# Design review: a minibinder against a DUF4259 domain-containing protein

The target was a DUF4259 domain-containing protein from Streptosporangiaceae.

Target sequence: MGAWGAGPLDNDAAGDLLLELEQARVEDLPDLLRSKFGCVIGVQGELDSWETEQALAAAALVAYCLAAQRGHPLELDEDLEPIRLEVTEELRHQAEQTIRRALMPENNEWYDLWTQSNKIDEAEAELKPYLRILSSA

Starting binder sequence: SKYGLSPELDKYADKKAKAFVKKFKKEGKIPTLDEQYEFRRKVVEKLKKKIKSKRILRKSYMALRPFVNKYKKKYFQ

The predicted pose of the binder on its target:
């Protein structure tokens, strides 16, 4: 697994997503993010680790944008450029459900790999601040 | 490069990746994914001594992946 930390933005899959977002038109960002959530939410069978990492990165970015939208911008370890994204209720909900599904161990390659590396507790802890933001209506 | 690194940093990453893969070529084995990840982390740790931007450090880490793949292809195929 190509990661330098346990946070949702600390891996190669997240980095590839950030490059994709930089190249996308602003008006296409919500659909791009929703497509990543669709690789996790409602999936029958096993979650793919790469797609789940990208979806978790997308969820962290939605939380980041939502916090800024609410006047309480996050201080992240990453030096992220401002993302012009209006977080709708639908997008917030999908991001929240993505994190909650990823933290369920059943049929979950992402969870299995973090468990095998003895870092699943750290990975879960890194997601909690984002989940807290997303679950606060 | 596509990661937006300065020419100097791009050349540094290229040089480091070349030296890493060449070492494994001399030993007659392809570096494992774990060995590649450890190499990339070590290069970024040295860069942290001069570079404060977490964004540039992330892009440097990512840029090392295609450079390593380039030299794996060159020396083992």
């Amino acid at each position: 697994m190509g990661a330098w930390g346990a946070g949702p933005l600390d891996n190669d899959a997240a980095g590839d997503l950030l490059l994709e977002l930089e190249q996308a038109r602003v008006e296409d960002l919500p659909d791009l993010l929703r497509s990543k959530f669709g690789c996790v939410i409602g999936v029958q069978g096993e979650l793919d680790s790469w797609e789940t990492e990208q979806a978790l990165a997308a969820a962290a970015l939605v939380a980041y944008c939502l916090a800024a939208q609410r006047g309480h911008p996050l201080e992240l370890d990453e030096d992220l450029e401002p993302i012009r994204l209006e977080v709708t209720e639908e997008l917030r909900h999908q991001a929240e459900q993505t994190i909650r599904r990823a933290l369920m161990p059943e049929n979950n390659e992402w969870y299995d790999l973090w468990t095998q590396s003895n870092k699943i507790d750290e990975a879960e802890a890194e997601l909690k601040p984002y989940l807290r933001i997303l679950s606060s209506a | 490069s596509k990661y937006g690194l300065s020419p100097e940093l791009d050349k540094y990453a290229d040089k480091k990746a070349k030296a890493f893969v060449k070492k494994f070529k001399k030993e007659g084995k392809i570096p494992t994914l774990d060995e590649q990840y450890e190499f990339r982390r070590k290069v970024v740790e040295k860069l942290k001594k001069k570079i404060k931007s977490k964004r540039i450090l992330r892009k440097s880490y990512m840029a090392l992946r295609p450079f390593v793949n380039k030299y794996k292809k060159k020396y083992f195929q």

Every structure and every effect on binding described here was predicted by computation, not measured.

## 1. F24Y/Y61W

The substitutions F24Y/Y61W were expected to enhance affinity greatly over the starting binder, and both were carried forward. On binder helix 3, Y61 had rested against target W4 and D12. W61 kept those contacts, extended over target G2 and A3, and hydrogen-bonded to D12, while binder K48 and L57 also came to lie against W4. Position 24, on helix 1, made no lasting contact before or after. The larger indole ring and its NH donor were the likelier cause, although Y61W was not tested alone here.

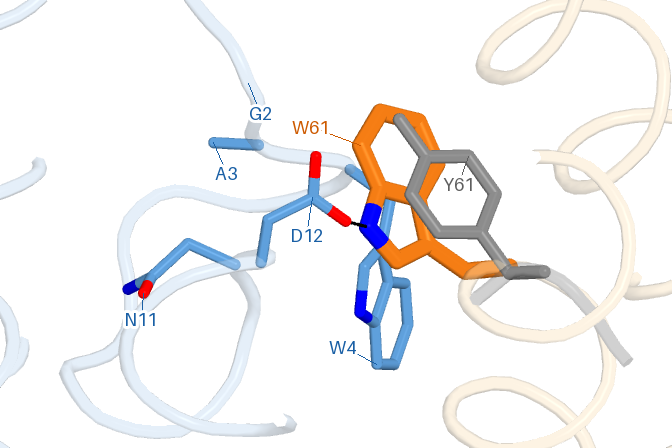
Y61W beside target G2, A3, W4 and D12, with the old side chain in gray, the new one in orange and target residues in blue. Throughout, dashed lines are the polar contacts of just the one model drawn; the text counts only contacts that most of the models share.

## 2. V44I

V44I was expected to enhance affinity further, and this mutant became the best design so far. Both valine and isoleucine at this helix 2 position lay against target W4. The extra carbon may have given a snugger hydrophobic fit against the same ring.

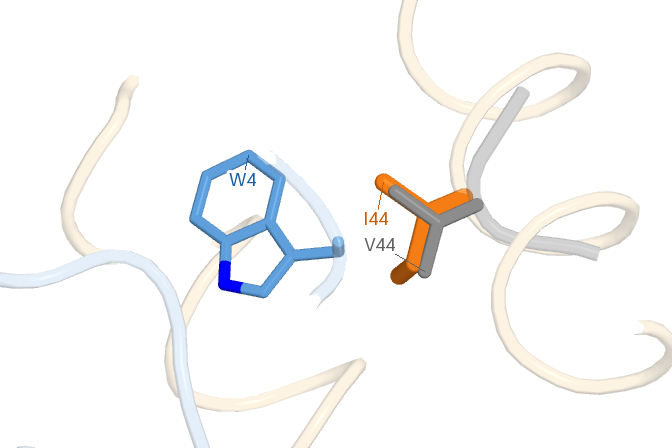
V44I next to target W4.

## 3. K59R/K74L

Together, K59R/K74L were expected to reduce affinity sharply, and the pair was dropped. Neither of these helix 3 positions touched the target consistently in either design, so the contacts did not explain the loss.

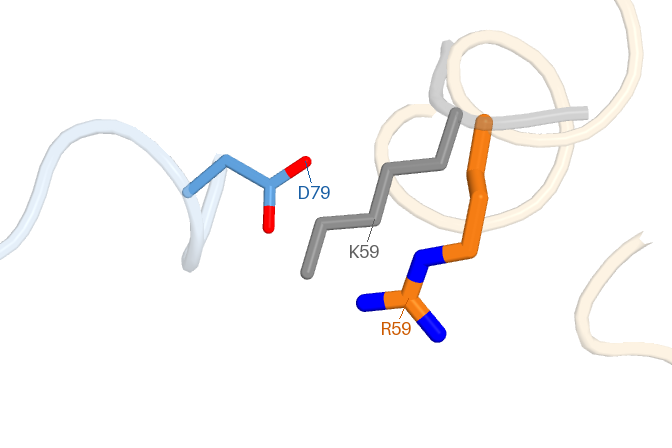
K59R with target D79.

## 4. K59R

On its own, K59R was expected to leave affinity about unchanged, and it was not kept. The arginine formed a salt bridge with target E81 that the lysine had lacked, but binder R58 lost its contact with target W4, perhaps offsetting the gain. This result pointed to K74L, alone or in combination, as the source of the previous loss.

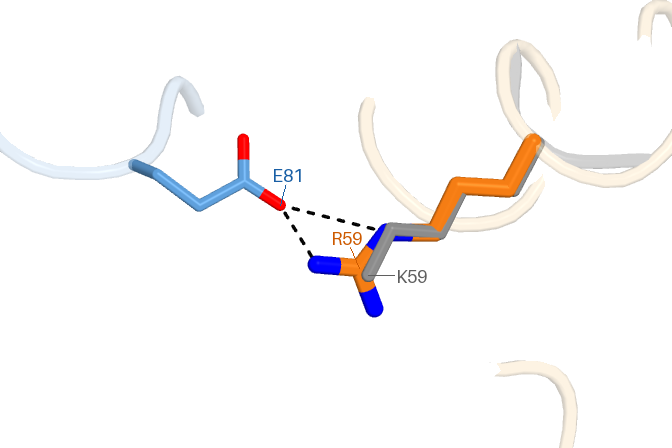
K59R with target E81.

## 5. R55K/W61Y

A large reduction in affinity was expected from R55K/W61Y, both on helix 3, and neither was retained. K55 preserved the positive charge and the salt bridge with target E81. Y61 covered the same target residues as tryptophan, but hydrogen-bonded to the A3 backbone instead of D12. Binder R41 and K54 also lost hydrogen bonds to target A3 and D79, respectively. This mutant alone could not separate the two substitutions.

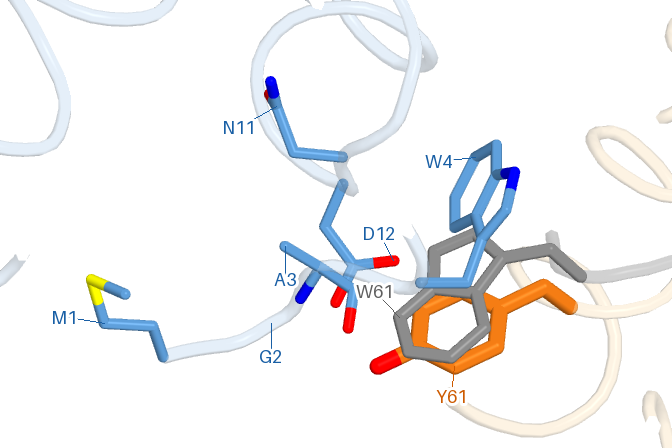
W61Y among target M1, G2, A3, W4 and D12.

## 6. R55H/M62Y

The R55H/M62Y mutant was expected to reduce affinity greatly and was set aside. H55, probably uncharged, stayed on the target loop around D79 but lacked the salt bridge with E81. Farther along helix 3, M62 had touched target D12 and G15, whereas the bulkier Y62 met A14, G15, L18 and the L9 backbone. Target D12 also lost its packing with binder W61 and its salt bridge with R65. Either substitution could have been responsible.

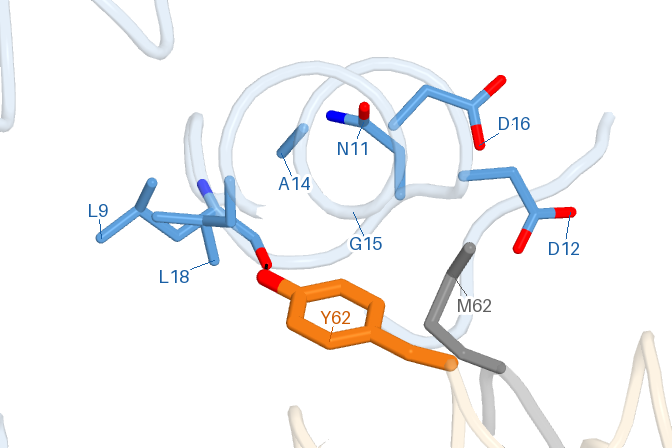
M62Y near target L9, D12, A14, G15 and L18.

## 7. K54F/L57A

With K54F/L57A on helix 3, expected affinity was much reduced, so the best design so far stood. K54 had lain along target D77 and E78 and hydrogen-bonded to D77 and D79, but the nonpolar F54 only grazed this acidic loop. The short A57 gave up leucine's contact with target W4, and binder I44 and K48 lost that ring too. With both patches disturbed, the cost could not be assigned to one substitution.

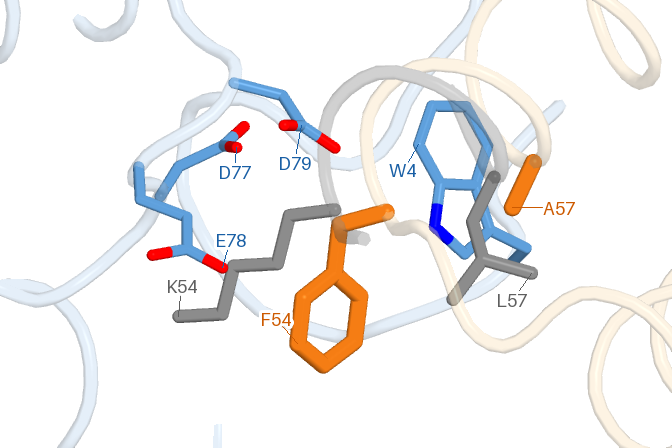
K54F/L57A with target W4, D77, E78 and D79.

## 8. W61F/M62A

W61F/M62A was expected to reduce affinity severely and was discarded. No reliable bound structure emerged, leaving the new contacts unknown. Shrinking both side chains plausibly removed too much of the surface that had covered target G2, A3, W4, D12 and G15.

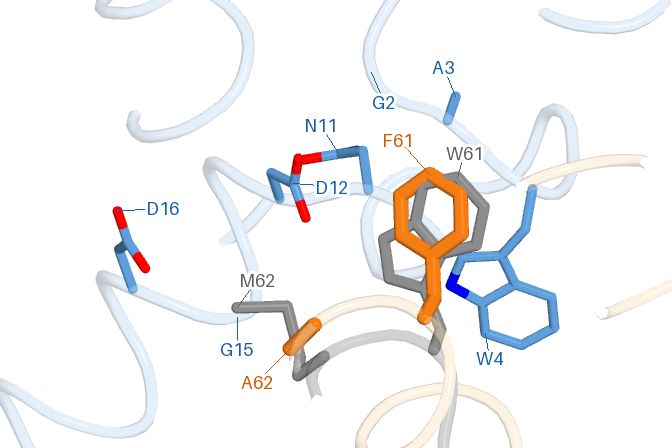
W61F/M62A beside target G2, A3, W4, D12 and G15.

## 9. K48L

On helix 2, K48L was expected to reduce affinity substantially, and lysine stayed. K48 had leaned on target W4, whereas leucine found no stable partner. Binder I44 also lost W4, and binder S53 and K54 lost their hydrogen bonds to target D79. Lysine's long, flexible chain and positive tip may have suited the indole better than a shorter, branched group.

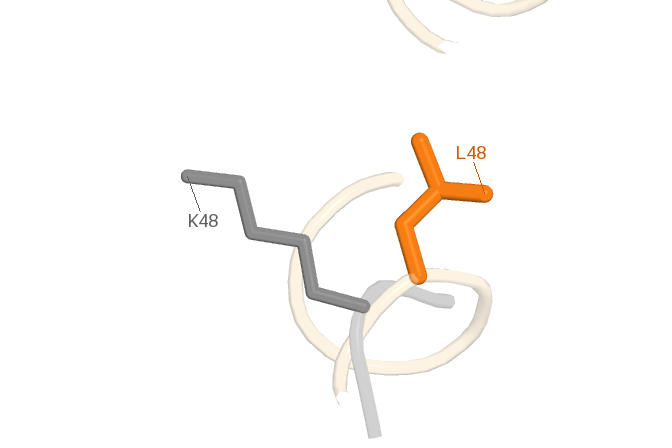
K48L, with the earlier binder superimposed on the new pose and no target residue near enough to draw.

## 10. S53R

S53R, in the binder loop before helix 3, brought a large expected reduction in affinity and was not adopted. Serine had hydrogen-bonded to target D79, and the mutant could not be placed on the target with confidence. Although arginine complements aspartate in charge, it may have been too long for a spot that suited a small hydroxyl.

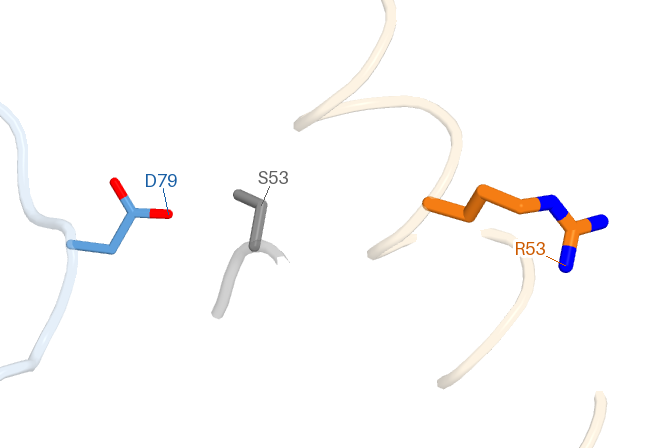
S53R near target D79, with the mutant superimposed on the earlier design's pose.

## 11. K48Y

K48Y was expected to reduce affinity, though less drastically than K48L, and was also dropped. Tyrosine did not maintain lysine's contact with target W4, and binder L57 lost its own contact with that ring. Neither an aliphatic nor an aromatic replacement held W4, suggesting that flexibility or charge mattered here.

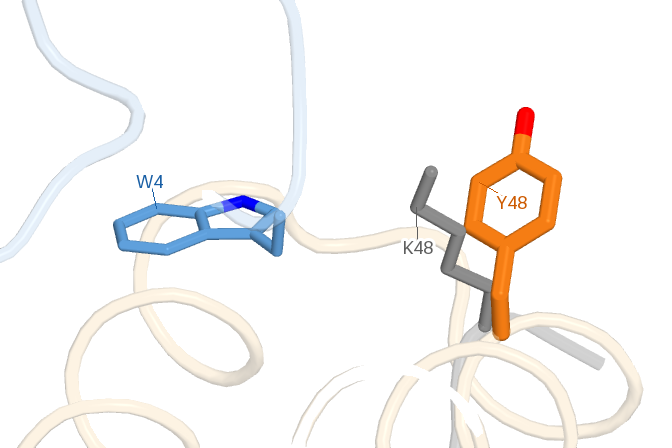
K48Y next to target W4.

## 12. W61Y

The reversion W61Y was expected to reduce affinity greatly, so tryptophan remained. Tyrosine touched target W4 and hydrogen-bonded to the A3 backbone, but lost the packing on G2, A3 and D12 and the hydrogen bond to D12. Binder R41, K54 and R55 lost contacts as well. This isolated the value of W61, and suggested that position 61 could account for both the gain in mutant 1 and the loss in mutant 5.

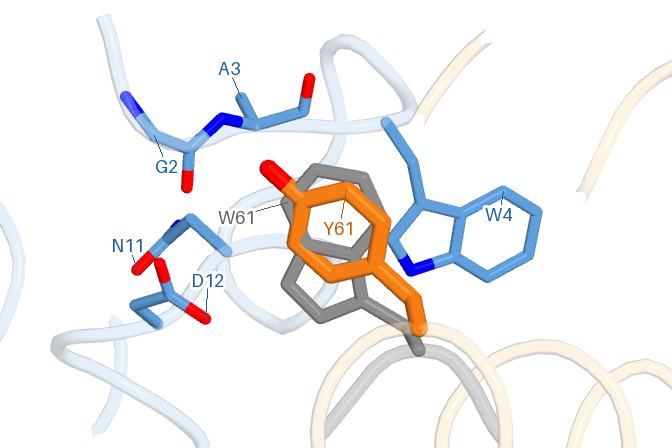
W61Y with target G2, A3, W4 and D12.

## 13. R58N/W61V

For R58N/W61V, a steep reduction in affinity was expected, and neither was carried forward. From helix 3, R58 had spanned target W4 and L9 and the backbone of E78 and D79. The mutant gave no trustworthy complex. Asparagine probably lacked that reach and valine the indole's breadth, but their effects were not separable.

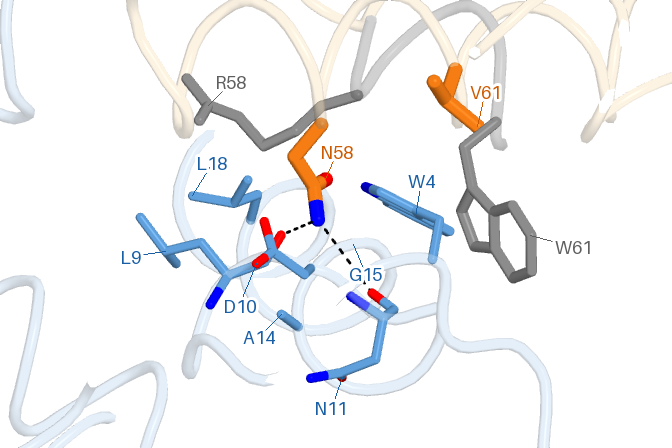
R58N/W61V near target W4, L9, D10 and N11.

## 14. E27L/A63S

E27L/A63S was expected to reduce affinity, leaving the best design so far in place. Neither position, on helices 1 and 3 respectively, engaged the target before or after. Target D79 gained a salt bridge with binder R58 but lost hydrogen bonds from S53 and K54, and binder R55 stopped packing against target E81. Any effect was presumably indirect.

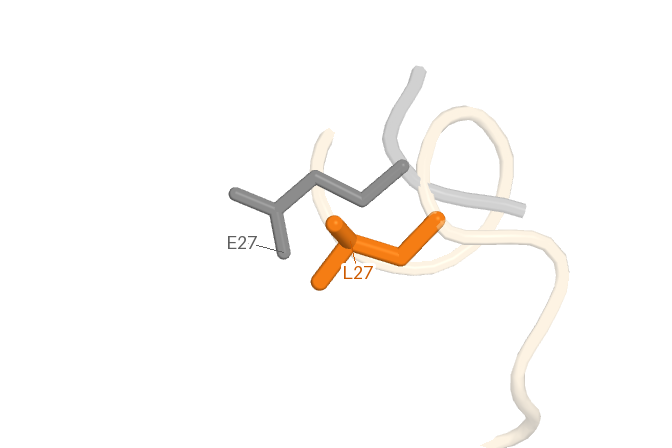
E27L, with no target residue close enough to show.

## 15. R41Y/R58I

Replacing two arginines through R41Y/R58I was expected to reduce affinity strongly, and the mutant was dropped. On helix 2, R41 had rested on target W4 and hydrogen-bonded to the backbone of M1 and A3, much as binder R58 did with W4, E78 and D79. The new binding mode was uncertain. Neither replacement offered arginine's long, charged hydrogen-bond donor, and either loss may have mattered.

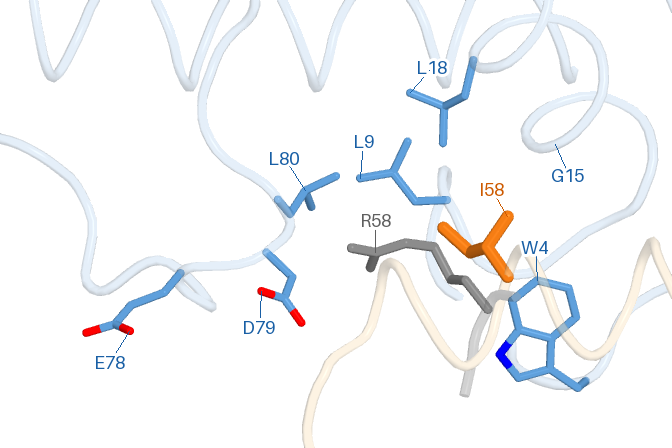
R58I among target W4, L9, E78 and D79.

## 16. W61F

W61F alone was expected to reduce affinity by a wide margin and was not kept. Phenylalanine still covered target G2, A3, W4 and D12, but could not hydrogen-bond to D12. Binder R41, K54 and M62 also lost contacts. Since tyrosine had missed the same bond, the placement of the indole NH appeared important, perhaps together with ring size.

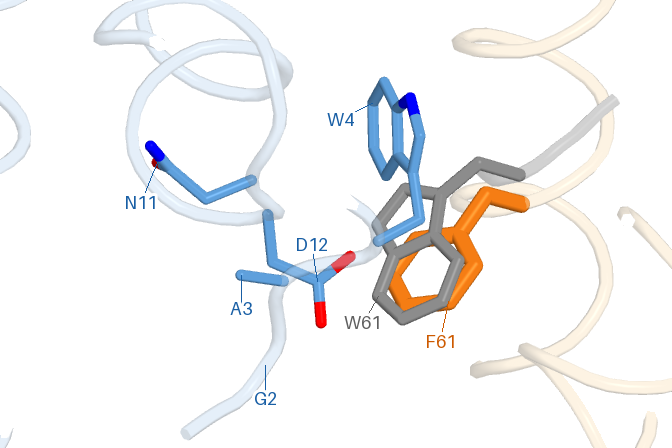
W61F beside target G2, A3, W4 and D12.

## 17. R40Y

Expected affinity was greatly reduced by R40Y on helix 2, and arginine was retained. R40 had formed a salt bridge with target D12, which a neutral tyrosine could not reproduce. That loss was a plausible cause, though the mutant's placement was too uncertain to inspect.

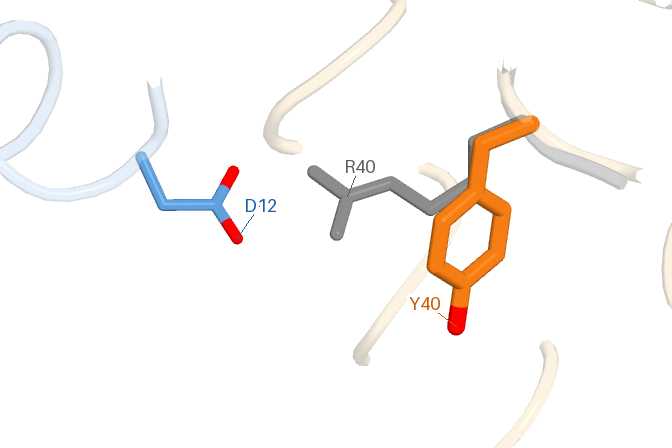
R40Y next to target D12.

## 18. Y37Q/R58Y

The pair Y37Q/R58Y was expected to reduce affinity heavily and was set aside. On helix 2, Y37 had lain against target M1 and G2. Glutamine removed that aromatic surface, while Y58 removed the guanidinium group from a residue that had bonded to the target's acidic loop. Without a dependable complex or single mutants, the share of each remained unknown.

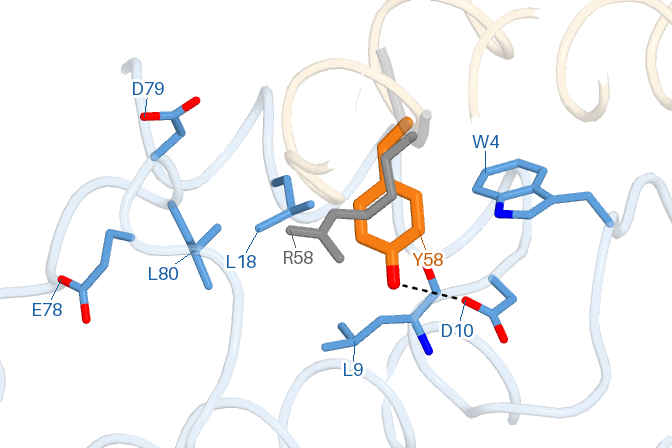
R58Y with target W4, L9, E78 and D79.

## 19. M62H

M62H was expected to reduce affinity sharply, so methionine stayed. M62 had fitted against D12 and G15 on a target helix, and the mutant yielded no convincing bound arrangement. As with tyrosine in mutant 6, a rigid, more polar ring may have suited this surface less well than a flexible, nonpolar chain.

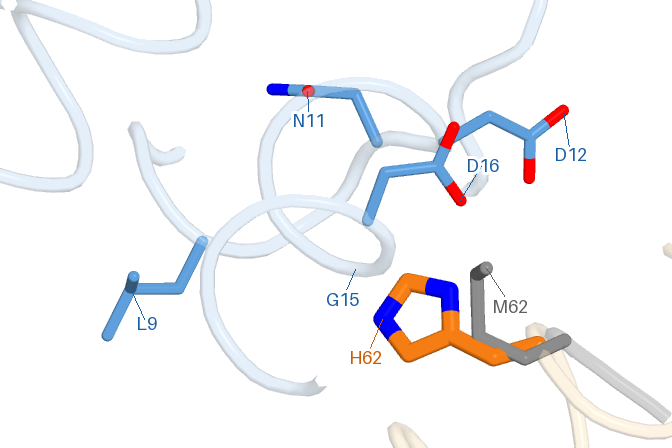
M62H near target D12, G15 and D16.

## The best design and what the predictions favored

The best design overall was mutant 2, carrying F24Y/V44I/Y61W, which together were expected to enhance affinity greatly over the start. Its interface was predicted with confidence.

Final binder sequence: SKYGLSPELDKYADKKAKAFVKKYKKEGKIPTLDEQYEFRRKVIEKLKKKIKSKRILRKSWMALRPFVNKYKKKYFQ

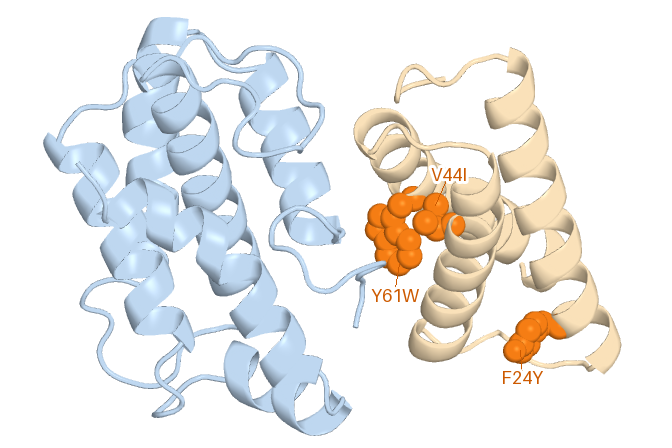
The whole final complex, with the target in pale blue, the binder in pale orange and the side chains changed by F24Y/V44I/Y61W as orange spheres.

The predictions favored a binder that surrounded target W4 and supplied polar partners to D12. Tryptophan at binder position 61 did both, and neither tyrosine nor phenylalanine could replace it. Around W4, isoleucine was preferred to valine at binder position 44, and lysine to leucine or tyrosine at 48. Binder R41, L57 and R58 completed that enclosure and Y37 covered target M1 and G2, although these binder residues were changed only in double mutants.

Near target D12, the favored arrangement had arginine at binder position 40 and a flexible methionine at 62, with the untested R65 pairing with target D12 and D16. Along the target's acidic loop from D77 to E81, it had a small hydroxyl at binder position 53 and, on the weaker evidence of double mutants, long positive side chains at 54, 55 and 58.

The predictions argued against shrinking binder W61, putting a bulky residue at 53, or exchanging the flexible side chains at 40, 48 and 62 for rings. An extra salt bridge from position 59 brought no expected gain, and substitutions away from the interface were not reliably harmless.